# Designing a nanobody against ferrous iron transport protein A

The target is ferrous iron transport protein A from an Actinomycetota species, possibly just one domain of it.

Target: MGPRHGQGKHSAGRRNSEVVRLGDLKPGTTGTIQRLSCNRRLRRRLMNMGVVAGTPFEIERVAPLGDPVELKLKDFHLTLRNEEAGDIWVEVDDE

Starting nanobody: QVKLEESGGGLVQAGGSLRLSCAASERLSDSSAVAWFRQAPGAEREFVAVIILFTGNTYYADSVKGRFTISRDNAKVTVYLQMNNLKREDTAVYFCAVQIRYSRFRSEETYDYWGQGTQVTVSS

A model of the two together, with the target as the first chain:
């Protein structure tokens, strides 16, 4: 169910943002976790670390072949394999 | 390194139409976004339109909504900008740009490769 609230105080920025795969982002990109569609083992690991929908992140580094991806969350850093990052959906705001 | 070549610019009367093409030297991955920017004499370069290759979603500057349409071919090598109902204010050099990995798309600094531009001149 995509963001369709565009008026008033609700979801005003959704028309200008895109929900994409974490694994496709350029270093320096910031956003928020939208959905964890990864396998159950990884999802549980992330949730135990406090990574849930709404968690802000920044892409710090992407290795030359796109694998792995390093991101900053709250107070820690996380390294993900390409396939793991490809199953995490994020919202990136247009500036 | 991706090379971009714009074509289709020229002189057109107000109210007319023009279609710009942007040909990439290689196929663009789904992680990419392709945009058009334009720069009028003495002005800053401004965002016009973007297509997000993964989703196919498109976004436009308010000044061109309803008149311009960005699209792509199935091979993701050529991106088009169909410009209808052209106005004198649309006169500018139009640039094609690609960000290889997705980021903020309205800001020119997030784009990795740029074409040299094609002139569009709208006359009365």
């Amino acid at each position: 169910m995509g963001p369709r609230h565009g008026q008033g105080k609700h979801s005003a920025g959704r028309r200008n943002s895109e929900v994409v795969r974490l694994g496709d982002l350029k270093p320096g990109t910031t956003g928020t976790i939208q959905r964890l569609s990864c396998n159950r083992r990884l999802r549980r690991r992330l949730m135990n670390m406090g990574v849930v929908a709404g968690t802000p992140f920044e892409i710090e580094r992407v290795a030359p072949l796109g694998d792995p991806v390093e991101l900053k969350l709250k107070d820690f850093h996380l390294t993900l394999r390409n396939e793991e990052a490809g199953d995490i959906w994020v919202e990136v705001d247009d500036e | 390194q991706v090379k971009l070549e714009e074509s289709g610019g020229g002189l057109v009367q107000a109210g007319g139409s023009l279609r710009l093409s942007c040909a990439a030297s290689e196929r663009l991955s789904d992680s990419s976004a392709v945009a058009w920017f334009r720069q009028a004499p003495g002005a800053e370069r401004e965002f016009v339109a973007v297509i997000i290759l993964f989703t196919g979603n498109t976004y436009y500057a308010d000044s061109v909504k309803g008149r311009f349409t960005i699209s792509r071919d199935n091979a993701k090598v050529t991106v088009y900008l169909q410009m209808n109902n052209l106005k004198r204010e649309d006169t500018a050099v139009y640039f094609c740009a690609v960000q290889i990995r997705y980021s903020r798309f309205r800001s020119e600094e997030t784009y990795d490769y740029w074409g040299q531009g094609t002139q569009v001149t709208v006359s009365s």

Nothing here was measured in a lab: the structures are computed, and each effect is called from a structure prediction model's own score for the interface. Residues are numbered sequentially along each chain, not by an antibody scheme.

## The third loop: S107, F105, Y102 and S103

The first candidate carries S107->G. S107 sits late in CDR3, the binder's third loop, where it hydrogen-bonds to the target's E95. Entry for S107->G, binder against the target: a predicted regression from the current lead, which stays the starting design. The model does not place G107 with confidence. Glycine has no side chain to keep up the contact with E95, which may be part of the cost.

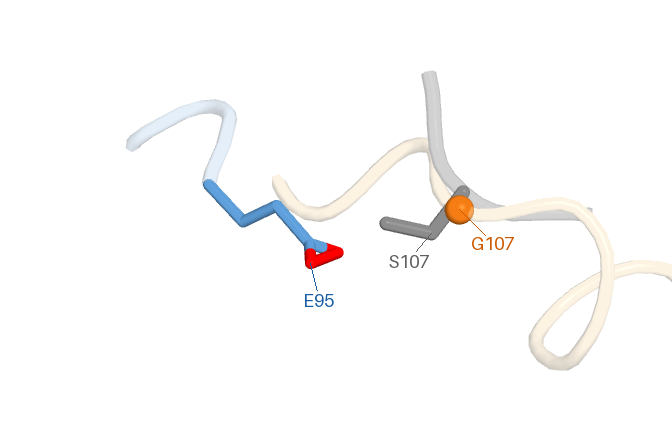
Close-up of S107->G near target residue E95, with the old side chain in gray, the new one in orange and the target in blue. The close-ups each come from a single predicted structure, whose polar contacts are dashed; the text goes by what most predictions agree on, which may be fewer bonds.

Next is F105->Y, also in CDR3. F105 makes only slight contact with the target's N16 and D94. This replacement adds a hydroxyl to an aromatic ring that otherwise stays much the same. It is predicted to hurt binding, so the lead does not change. Y105 has no reliable position in the model, and the contacts do not explain the result.

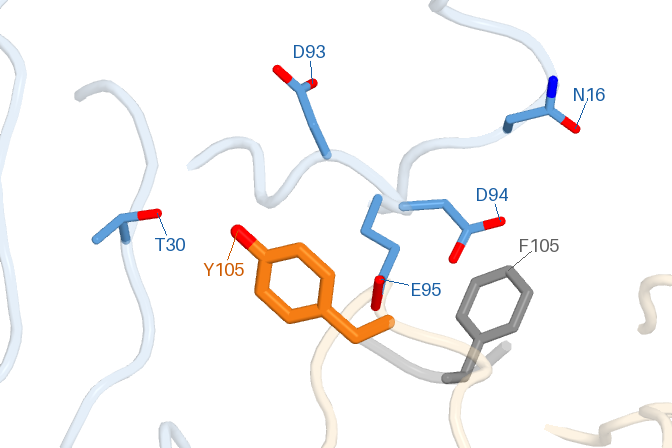
Close-up of F105->Y with target residues N16, T30, D93, D94 and E95.

Y102->T moves to the middle of the same loop. Y102 lies against the target's E18, V20, L25 and V92, while its backbone pairs with the backbone of D24 and K26. If Y102->T is introduced into the binder, binding to the target is predicted to weaken, and the lead stays put. The new side chain cannot be placed with confidence. Threonine is smaller and less greasy than tyrosine, so it probably covers V20 and L25 less well.

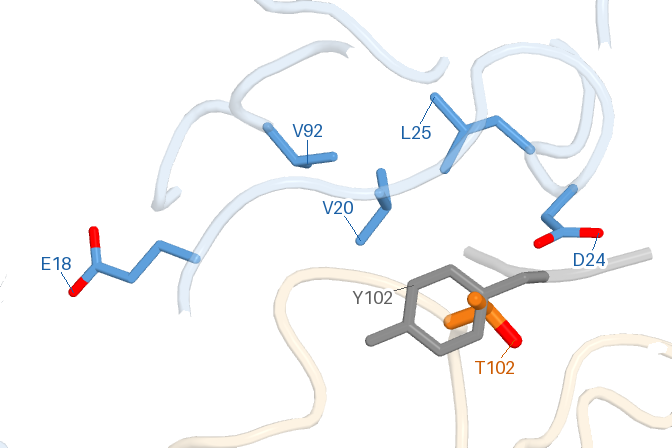
Close-up of Y102->T with target residues E18, V20, D24, L25 and V92.

The next candidate makes two replacements at once, Y102->P and S103->N. Y102 has the contacts just described; its neighbor S103 touches the target's K26 and hydrogen-bonds to T29. The double candidate is predicted to associate with the target less readily than the current lead, which is kept. Neither new residue settles into a trustworthy position. Proline is poorly suited to backbone hydrogen bonding, so it may disturb the pairing with D24 and K26, but the two changes were not separated.

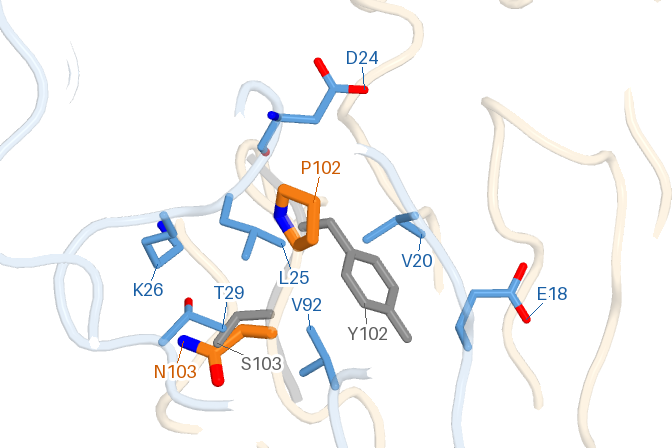
Close-up of Y102->P and S103->N with target residues E18, V20, D24, L25, K26, T29 and V92.

Y102->I tries a third side chain at this position, again in place of the tyrosine that reaches E18, V20, L25 and V92. This replacement is predicted to be favorable for binding, and the candidate becomes the current lead. I102 nestles against the target's V20, D24 and L25, keeps the backbone pairing with D24 and K26, and adds a backbone hydrogen bond to T29. Other binder residues shift too: I52 moves from E18 to V20, T55 gives up its hydrogen bond to E18 and rests on W89, N57 loses its hydrogen bond to E18, and the backbone of T110 gains one to K26. A compact, greasy side chain plausibly suits V20 and L25.

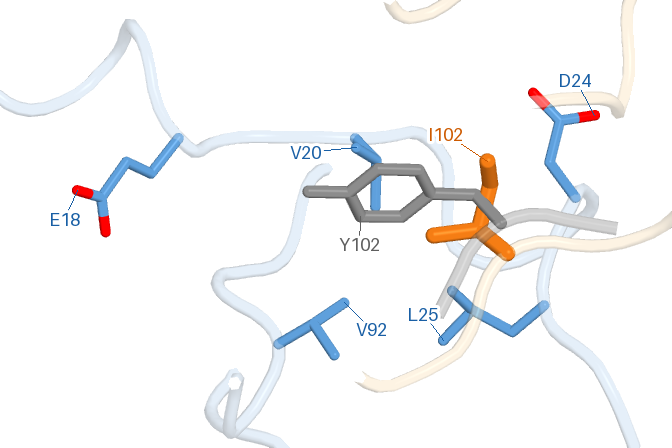
Close-up of Y102->I with target residues E18, V20, D24, L25 and V92.

## The second and first loops: T55, S31 and F54

T55->L is in CDR2, the second loop. In the current lead, T55 rests against the target's W89. With leucine there, the binder is predicted to hold the target more loosely, and the lead is unchanged. L55 has no dependable position. A greasy residue beside a tryptophan sounds reasonable, so the contacts alone do not explain this; leucine's extra bulk or its missing hydroxyl may count against it.

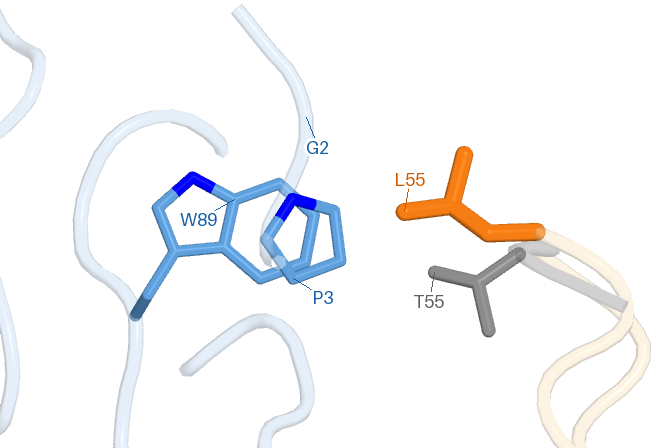
Close-up of T55->L with target residues G2, P3 and W89.

S31->D turns to CDR1, the first loop, where S31 sits against the target's D24. Entry for S31->D, binder against the target: a large predicted regression from the current lead, which stays as it was. The model offers no reliable placement for D31. The likely reason is charge, since the replacement sets one acid close to another.

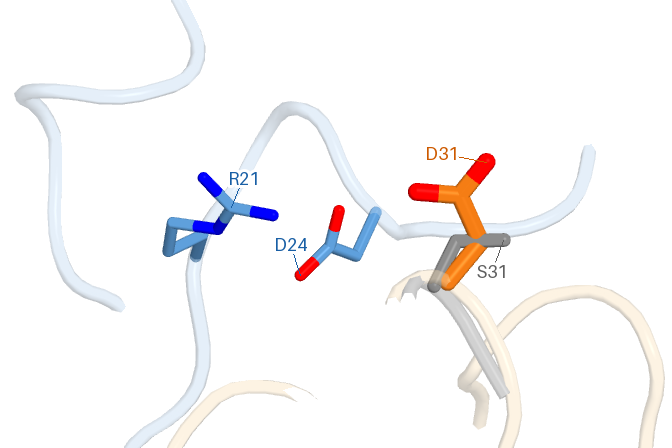
Close-up of S31->D with target residues R21 and D24.

S31->H changes the same serine, still in contact with D24. This replacement seems to help binding, according to the prediction, and the candidate becomes the current lead. H31 now hydrogen-bonds to D24, although S103 elsewhere in the binder loses its hydrogen bond to T29. Histidine can hydrogen-bond with an acid and can also carry a positive charge, both of which fit a spot beside D24.

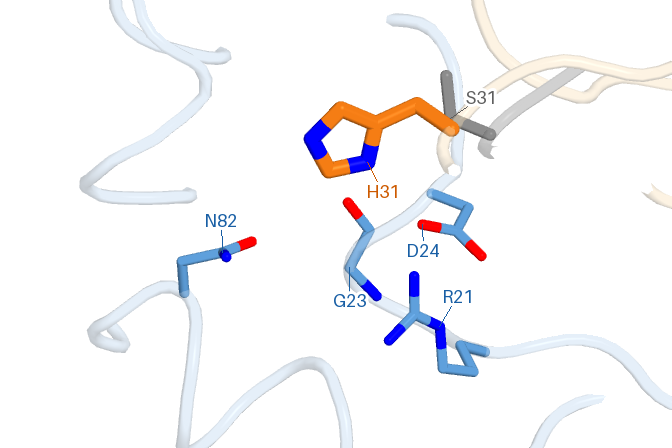
Close-up of S31->H with target residues R21, G23, D24 and N82.

F54->S returns to CDR2, where F54 lies over the target's R21. If F54->S is introduced into the binder, binding to the target is predicted to improve, so this candidate is the new current lead. S54 hydrogen-bonds to D24. Nearby, H31 now also rests against D24 and T55 against R21, while D112 in CDR3 loses its salt bridge with K26. A small polar residue probably suits the charged surroundings of R21 and D24 better than a large greasy ring.

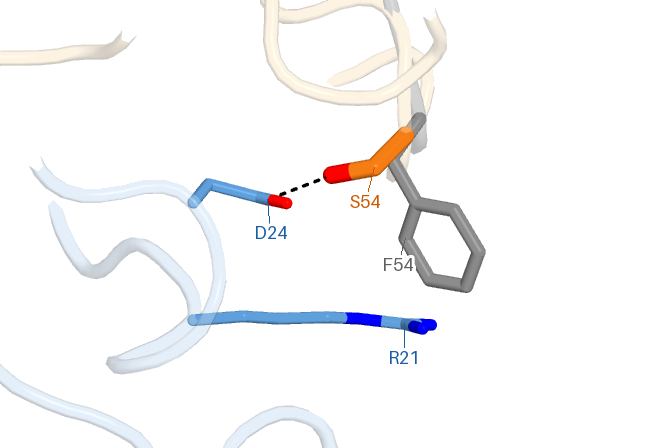
Close-up of F54->S with target residues R21 and D24.

## R101, I102 and Y59

This candidate combines R101->Y and F105->Y, both in CDR3. The side chain of R101 hydrogen-bonds to the target's backbone at G23 and L25 and lies along D24, L25, K26 and V62. F105 now rests against E18. The pair is predicted to associate with the target less readily than the current lead, which is retained. Y101 still touches D24, L25 and K26 but makes neither backbone hydrogen bond, while Y105 gains a hydrogen bond to E18. Elsewhere, I102 gains a backbone hydrogen bond to T29 and D112 regains its salt bridge with K26, but H31 moves off D24 and Y59 loses a hydrogen bond to the backbone of S17. The loss of arginine's hydrogen bonds is a plausible cause, though the pair cannot prove it.

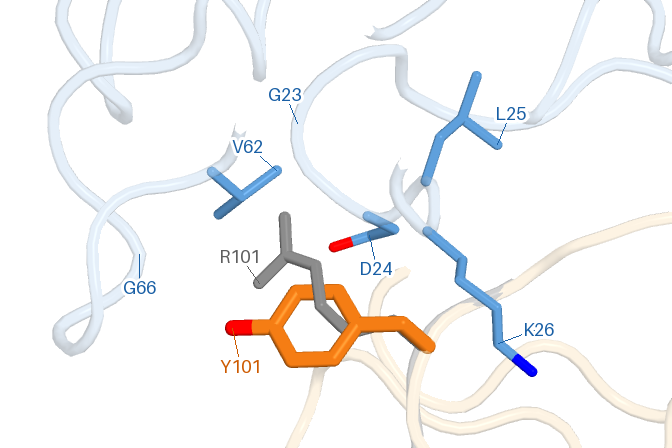
Close-up of R101->Y with target residues G23, D24, L25, K26, V62 and G66.

I102->Y puts the original tyrosine back into the improved background. I102 is in contact with the target's V20, D24 and L25, and its backbone pairs with D24 and K26. This replacement is predicted to be strongly unfavorable for binding, so isoleucine stays in the lead. Y102 cannot be placed with confidence. The larger, more polar side chain probably fits less well beside V20 and L25.

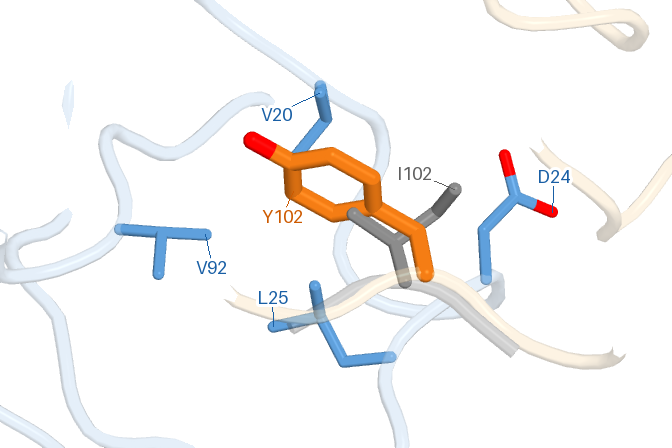
Close-up of I102->Y with target residues V20, D24, L25 and V92.

Y59->G and R101->H come together. Y59, at the edge of CDR2, uses its side chain to hydrogen-bond to the target's backbone at S17 and V19, and it also rests on E18. R101 has the backbone hydrogen bonds to G23 and L25 described above. With both replacements, the binder is predicted to hold the target far more loosely, and the lead stays. Neither new residue has a dependable position. Glycine has no side chain to stand in for tyrosine, and histidine is shorter than arginine, but the shares of the two changes are unknown.

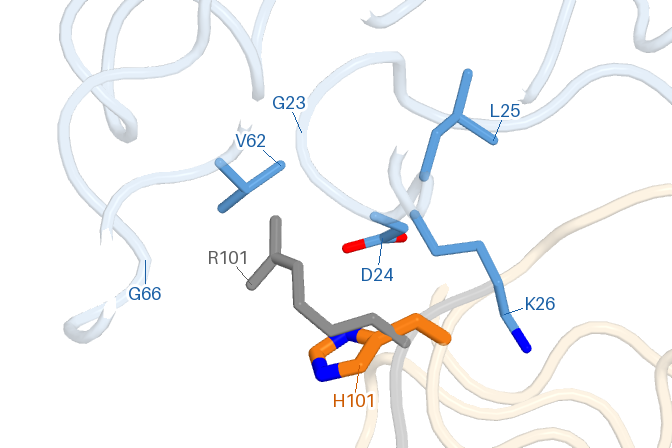
Close-up of R101->H with target residues G23, D24, L25, K26, V62 and G66.

Y59->M and R101->L change the same two residues, with the same contacts at stake. Entry for Y59->M with R101->L, binder against the target: a large predicted regression from the current lead, which is kept. M59 still touches S17 and E18, but L101 reaches only K26. There are gains, with N57 hydrogen-bonding to the backbone of V19, and S103 and the backbone of I102 each hydrogen-bonding to T29. Against them, H31 loses its hydrogen bond to the backbone of G23 and its contact with D24, and I102 moves off V20. Neither new side chain can hydrogen-bond as the old ones did, which probably matters, though again the pair hides which loss is worse.

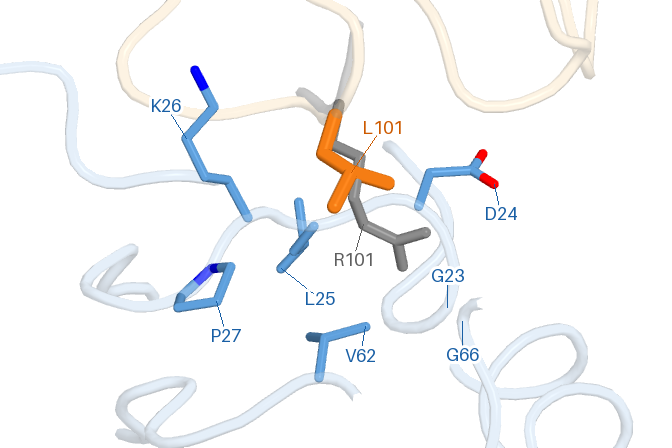
Close-up of R101->L with target residues G23, D24, L25, K26, P27, V62 and G66.

## S107, I52, T55 and H31

S107->R revisits the end of CDR3. In the current lead, S107 no longer has a steady contact with the target. This replacement seems not to matter for binding, by the model's estimate, and the lead is left as it was. R107 only grazes the target's D94 and E95. Opposite charges are close by, but the contact is perhaps too loose to add much.

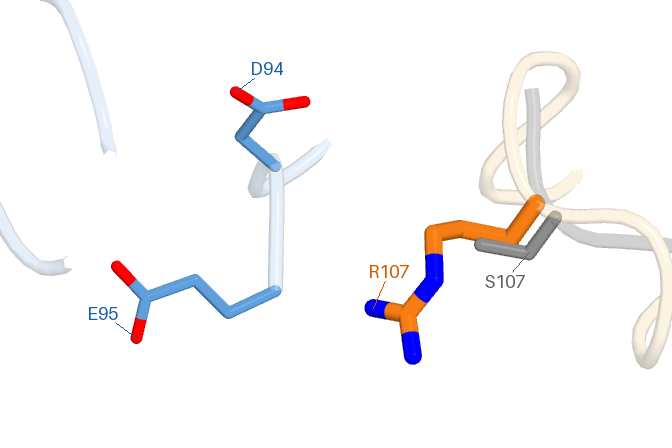
Close-up of S107->R with target residues D94 and E95.

The next candidate makes two CDR2 replacements, I52->L and T55->S. I52 rests against the target's V20, and T55 touches R21 and W89. If both are introduced into the binder, binding to the target is predicted to improve, and the candidate becomes the current lead. L52 keeps V20, and S55 keeps W89 but leaves R21. S54 gains a hydrogen bond to R21, and F105 now reaches V20. Both changes are conservative, one greasy for greasy and one small hydroxyl for another; which of them helps is not known.

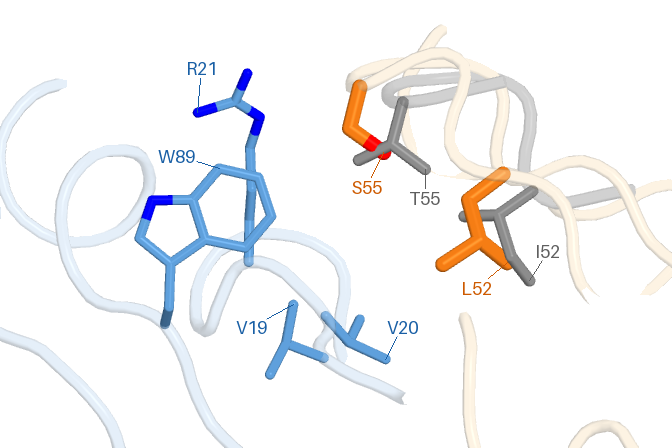
Close-up of T55->S and I52->L with target residues V19, V20, R21 and W89.

H31->D brings aspartate back to CDR1. H31 hydrogen-bonds to D24 and to the backbone of G23, and also lies against D24. The aspartate candidate is predicted to associate with the target less readily than the current lead, which stands. D31 still touches D24 but makes no hydrogen bond. D112 regains its salt bridge with K26, while I102 loses contact with D24. Placing acid against acid is again the likely problem.

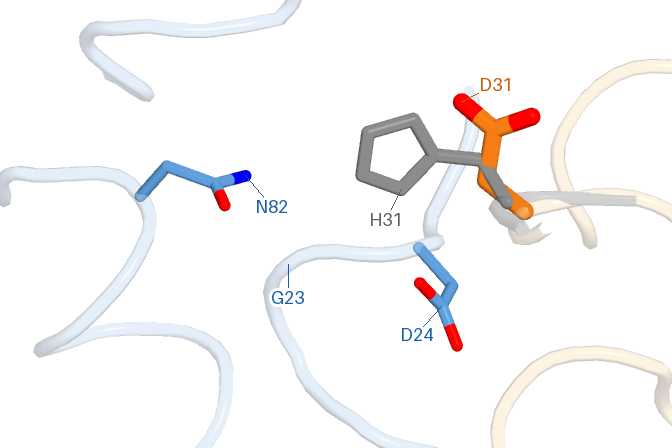
Close-up of H31->D with target residues G23, D24 and N82.

## The final design

The best design overall is the one that gained I52->L and T55->S. It differs from the start by S31->H, I52->L, F54->S, T55->S and Y102->I, and it is predicted to bind far better than the starting nanobody, through an interface modelled with confidence.

Final nanobody: QVKLEESGGGLVQAGGSLRLSCAASERLSDHSAVAWFRQAPGAEREFVAVILLSSGNTYYADSVKGRFTISRDNAKVTVYLQMNNLKREDTAVYFCAVQIRISRFRSEETYDYWGQGTQVTVSS

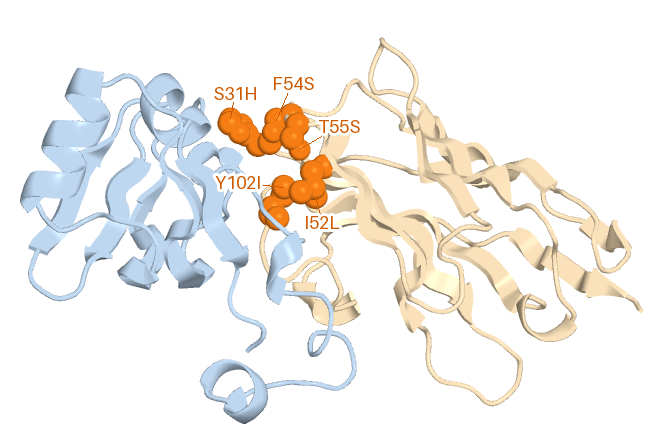
The whole final complex, target in pale blue and binder in pale orange, with the side chains that differ from the start shown as orange spheres.

## What this target wants from a binder

The predictions favor a binder whose third loop runs along the target's D24 to K26 stretch. At 102, they favor a compact, greasy side chain against V20 and L25, with the backbone pairing intact. Tyrosine, the original residue, scores worse there, as does threonine; proline also fared badly, though only alongside a second change.

Facing D24, position 31 favors a side chain that can hydrogen-bond to an acid. Histidine does this, while aspartate was predicted to be worse both times it was tried. Position 54, between R21 and D24, favors small and polar over large and aromatic.

R101 and Y59 both hydrogen-bond to the target's backbone, at G23 and L25 and at S17 and V19. Every candidate that replaced R101 was predicted to be worse, so keeping it looks wise. The same goes for Y59, with more doubt, because it was never changed alone.

Beside W89, position 55 seems to prefer a small hydroxyl residue to leucine, and position 52 tolerates leucine against V20, though the serine and leucine arrived together. F105 is best left alone, since tyrosine did not help there. Position 107 offers little to gain: glycine hurt in the starting design, and arginine made no difference later.

The general lesson is to match the neighborhood: greasy against V20 and L25, a hydrogen-bonding, non-acidic partner for D24, and side chains that can reach the exposed backbone. What to avoid is acid beside D24, bulk at 54 and 55, and the loss of the hydrogen bonds R101 makes.